# Swaps in a nanobody against a DUF4177 domain-containing protein

The target is a DUF4177 domain-containing protein from Paracoccaceae: MTSTSRLFSPALLIALLLASPAGAECFADYKAKQESPYRLHYGVMKIDSDPCTMSDSVSATVSGRLQAAGWQLLSVQSVFDESGLESRKQDAGGYFLRF

The starting nanobody, numbered sequentially along its chain: QVQLQESGGGLVQPGSSLRLSCAASGFIDKNDQDHWVRQAPGKGPEWVSIIDEFFDVENYATSVKGRFSISRDNPSKTLYLQMNSLRPEDSAVYYCARGYFNPGEEVTVDPNYAYRGQGTQVTVSS

All structures and outcomes here are computed predictions, with no measurements behind them.

## V57→Y

In the starting design, our first reference, binder V57 in CDR2 rests against target L40 and L74. Is tyrosine here harmful or helpful to the complex?

Harmful, by prediction. The mutant has no reliably placed pose, perhaps because the ring needs more room than valine leaves.

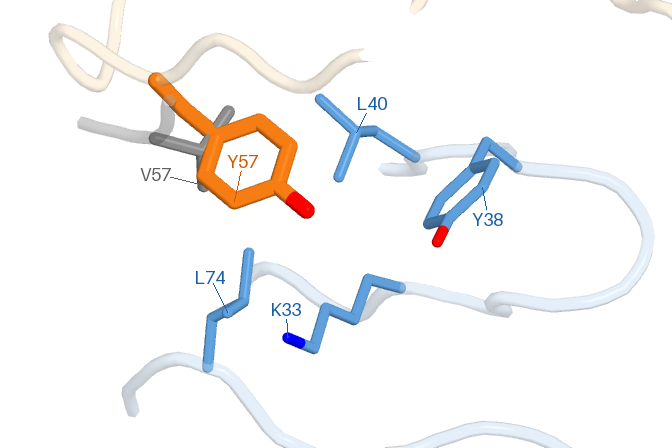
V57→Y, with the old side chain gray, the new one orange, and target K33, Y38, L40 and L74 blue. Here and below, any dashes link polar atoms that lie close in one sampled model; the description keeps to bonds found in a majority of the models.

## V57→A

What does trimming the same valine, beside target L40 and L74, to alanine do to the complex's predicted strength?

Nothing notable, so the reference stays. Alanine only grazes target Y38 and L74, and the pose shifts. Binder D52, F101 and G104 gain contacts with target L40, which may offset the hydrogen bonds lost in the move.

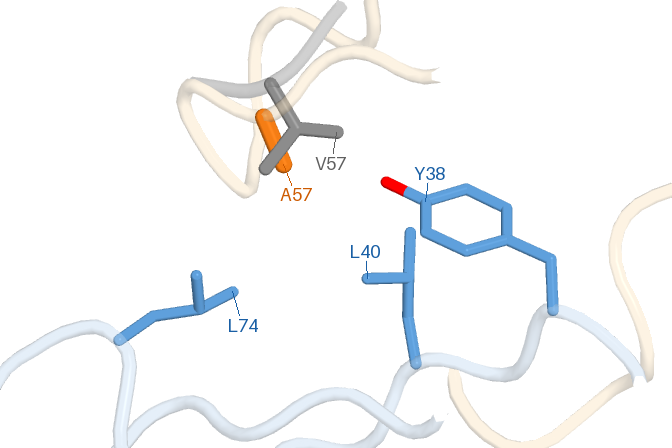
V57→A beside target Y38, L40 and L74.

## P103→T/G104→V/V107→A

In CDR3, binder P103 touches target D91, G104 shares a backbone hydrogen bond with it, and V107 both packs against and backbone-bonds to target L40. Are these three swaps favourable for binding?

No, they are predicted to be unfavourable, and the pose becomes uncertain. Replacing proline and glycine may reshape the loop, but no single swap can be blamed.

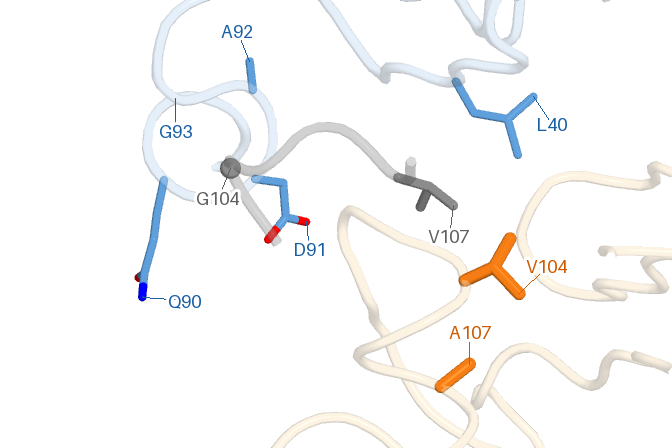
G104→V/V107→A overlaid on the reference pose, near target L40 and D91.

## F55→W

Binder F55 in CDR2 nestles among target K31, L40, H41 and L74. Does tryptophan harm or help the complex?

It harms the modelled complex, and no dependable pose emerges. Although still aromatic, the side chain may be too large for this site.

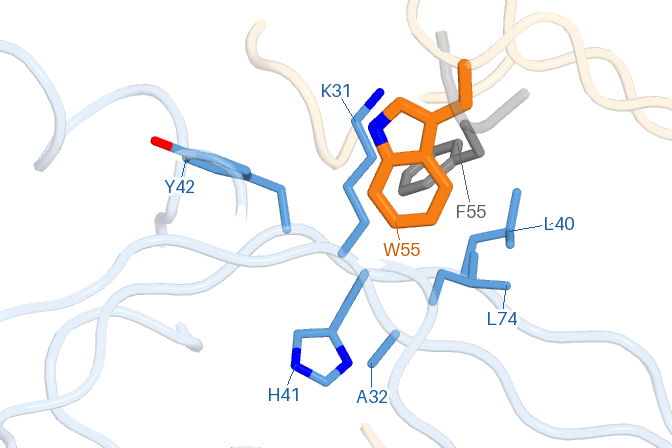
F55→W among target K31, L40, H41 and L74.

## D52→Y/F55→D/E105→W

Binder D52 in CDR2 brushes target L40, F55 contacts target K31, L40, H41 and L74, and E105 in CDR3 has no steady partner. What do these swaps do to predicted strength?

They weaken it, leaving the pose unresolved. Burying a charge beside leucines is a plausible cost, though either new aromatic could contribute.

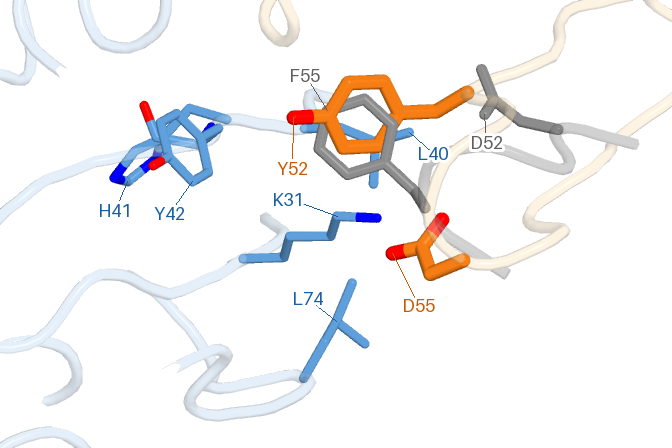
D52→Y/F55→D near target K31, L40, H41 and L74.

## F55→W/E106→N/T108→Q

Tryptophan again replaces binder F55, now alongside swaps in CDR3, where E106 hydrogen-bonds to target Y95 and T108 skims target Y38 and R39. Is this combination favourable?

No, the prediction is unfavourable, with no trustworthy pose. F55→W fares poorly alone and may suffice to explain this.

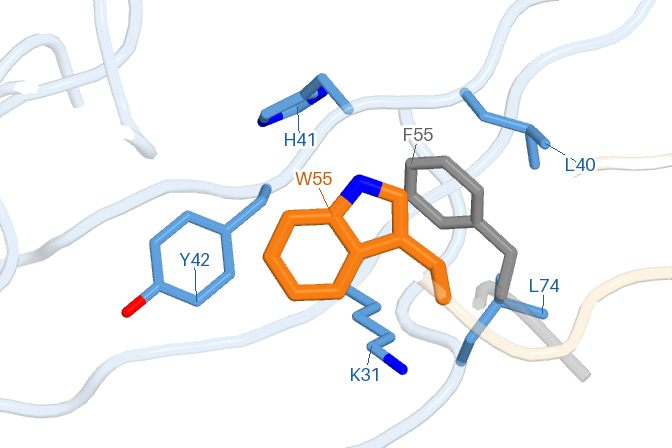
F55→W with target K31, L40, H41, Y42 and L74.

## V57→M

Methionine replaces binder V57, the neighbour of target L40 and L74. Is that harmful or helpful?

It is computed to be harmful, and the binder cannot be placed with confidence. Since alanine is tolerated while tyrosine is not, size seems to be the limit.

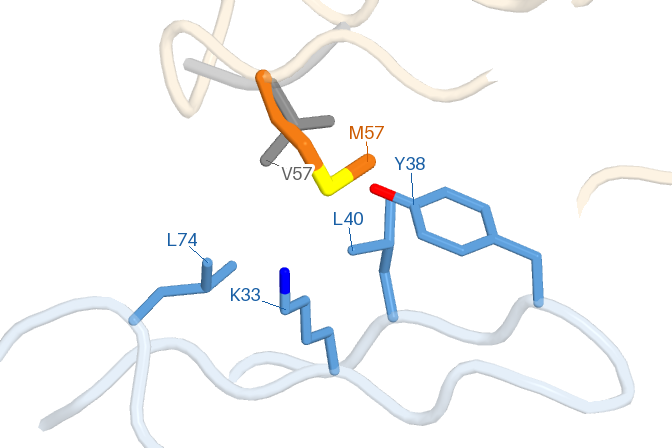
V57→M overlaid on the reference pose, near target Y38, L40 and L74.

## I28→T/N31→R

Binder I28 and N31 lie in CDR1, and neither steadily touches the target. What does swapping both do to the strength of the complex?

It strengthens the predicted complex, and this mutant becomes the reference. Neither new residue makes a steady contact, but the pose shifts. Binder G104 moves its backbone hydrogen bond from target D91 to L40, while binder V107 loses its own to L40. Binder F101 now meets target L40, and E106 trades its hydrogen bond with target Y95 for packing against P37. The contacts do not explain how the swaps cause this.

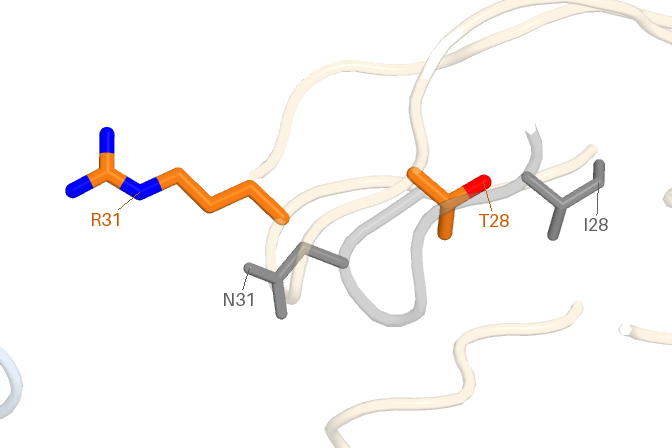
I28→T/N31→R, with no target residue close enough to draw.

## F55→H

Binder F55 now lies against target K31, L40 and H41. Is histidine a favourable replacement?

No, it is predicted to be strongly unfavourable, and no clear pose results. A smaller, more polar ring probably cannot reproduce phenylalanine's hydrophobic packing.

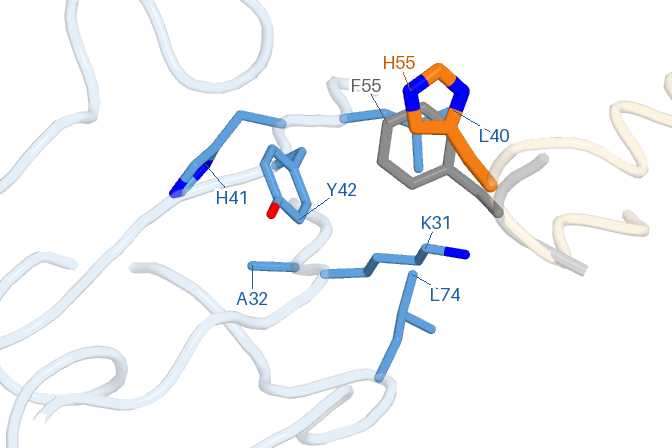
F55→H overlaid on the reference pose, among target K31, L40, H41 and L74.

## E106→D

Binder E106 in CDR3 leans on target P37. Is shortening it to aspartate harmful or helpful?

Very helpful in the prediction, making this the new reference. Aspartate keeps the charge and the P37 contact, while binder V107 stops packing against target L40. A shorter, less flexible side chain might steady the loop, but the contacts alone do not account for so large a gain.

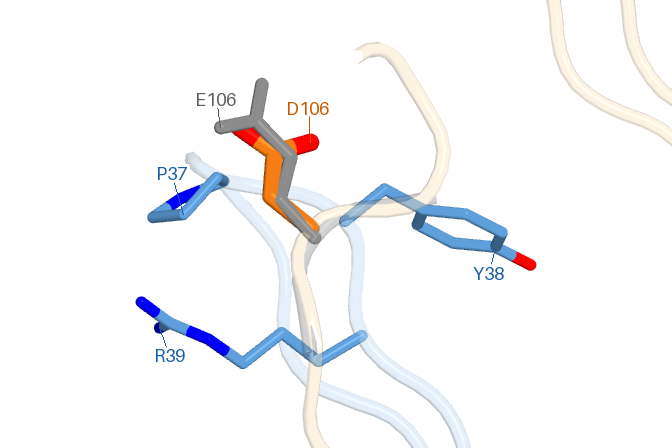
E106→D beside target P37, Y38 and R39.

## D52→V/G99→A/V109→S

Binder D52 only just reaches target L40, while G99 and V109 in CDR3 have no lasting target contact. What do these swaps do to modelled strength?

They increase it, and all three join the reference. V52 packs against target L40, whereas A99 and S109 remain without steady partners. Exchanging a charge for a hydrophobic group beside leucine is a likely reason, although no mutant isolates it.

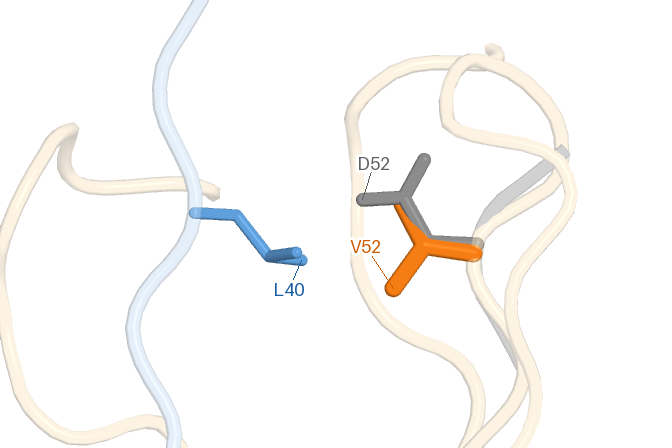
D52→V beside target L40.

## N112→D

Binder N112 in CDR3 makes no steady target contact. Is aspartate a favourable change?

It is predicted to be neutral, and the reference keeps asparagine. Aspartate finds no partner either, so its charge presumably matters little here.

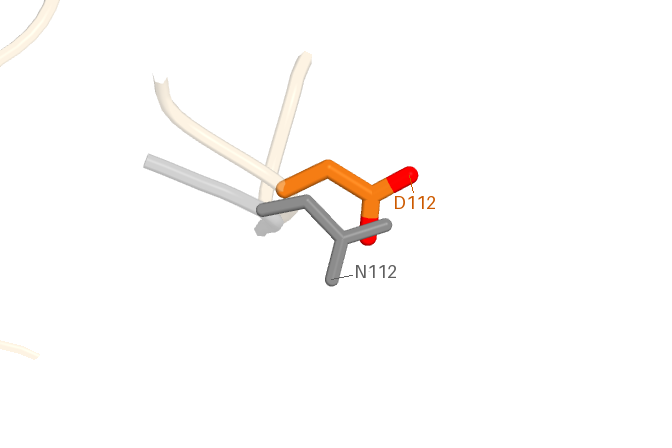
N112→D, with no target residue near enough to show.

## F55→Q

In this reference, binder F55 touches target K31, L40, H41 and L74. Does glutamine harm or help?

It greatly harms predicted binding and leaves the pose in doubt. A flexible polar amide is probably a poor substitute for a flat hydrophobic ring.

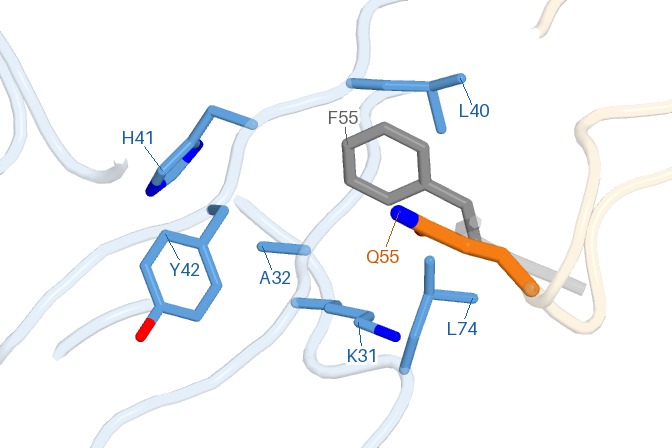
F55→Q overlaid on the reference pose, near target K31, L40, H41 and L74.

## D106→G

Binder D106 sits against target P37. What does removing its side chain do to the complex?

It sharply weakens the modelled complex. Glycine loses P37 and makes only glancing contact with target L40. The missing packing and a looser backbone may both contribute.

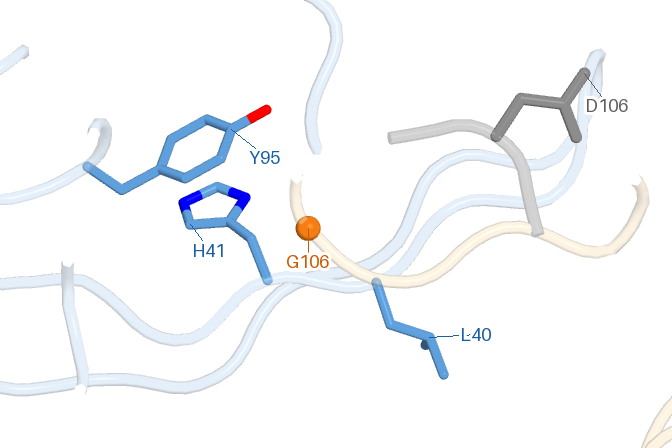
D106→G, with the reference overlaid on the mutant's pose, near target L40, H41 and Y95.

## R31→F/F101→S/V107→L

By now, binder R31 forms a salt bridge with target D91. Binder F101 touches target L40, and V107 holds target Y38 through packing and a backbone hydrogen bond. Is swapping all three favourable?

No, it is computed to be unfavourable. Binder F31 merely packs against target D91, and S101 loses contact. Binder L107 keeps its hold on target Y38 and adds L40, while binder K30 gains a salt bridge to target D91 and F55 reaches target Y42. The losses apparently outweigh these gains, though the swaps cannot be judged separately.

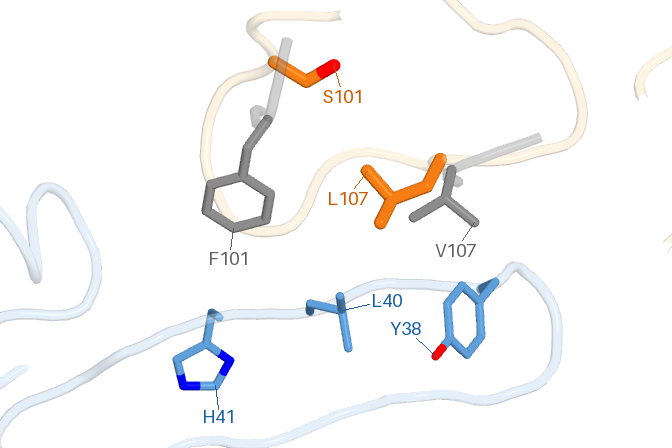
F101→S/V107→L near target Y38, L40 and H41.

## F55→L

Leucine replaces the ring of binder F55 amid target K31, L40, H41 and L74. Is this harmful or helpful?

Very harmful, by prediction. Leucine packs against target K31 and L40 and makes a backbone hydrogen bond to K31, but misses H41 and L74. Binder F54 also loses its hold on target K31, and V57 on target L74. Hydrophobicity alone seems insufficient without phenylalanine's shape.

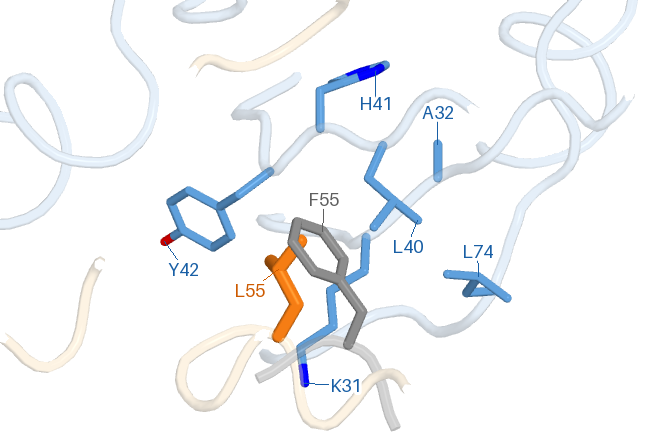
F55→L among target K31, L40, H41 and L74.

## What the target asks of a binder

The best design carries I28→T/N31→R/D52→V/G99→A/E106→D/V109→S and is predicted to bind far better than the start, with a confidently modelled interface: QVQLQESGGGLVQPGSSLRLSCAASGFTDKRDQDHWVRQAPGKGPEWVSIIVEFFDVENYATSVKGRFSISRDNPSKTLYLQMNSLRPEDSAVYYCARAYFNPGEDVTSDPNYAYRGQGTQVTVSS

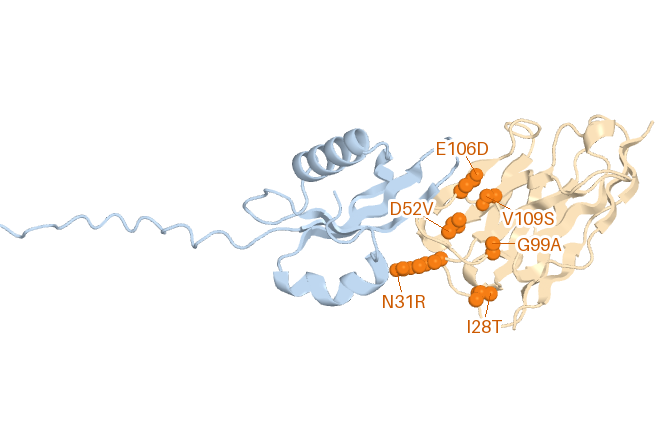
The final complex, with the target pale blue, the binder pale orange and side chains that differ from the start as orange spheres.

The predictions favour a hydrophobic cluster around target L40, built from binder V52, F55, V57 and F101, with F54 alongside on target K31 and Y42. Position 55 prefers phenylalanine to every replacement tried, and position 57 suits a small side chain such as valine or alanine.

In CDR3, they favour backbone hydrogen bonds from binder G104 to target R39 and L40, and from binder V107 to target Y38. Against target P37, aspartate at binder position 106 does far better than glutamate or glycine. In CDR1, binder R31 supplies a positive partner for target D91.

They argue against replacing binder F55, enlarging V57 or stripping the side chain from D106. They also suggest caution with F101, P103, G104 and V107, which are changed only in combinations.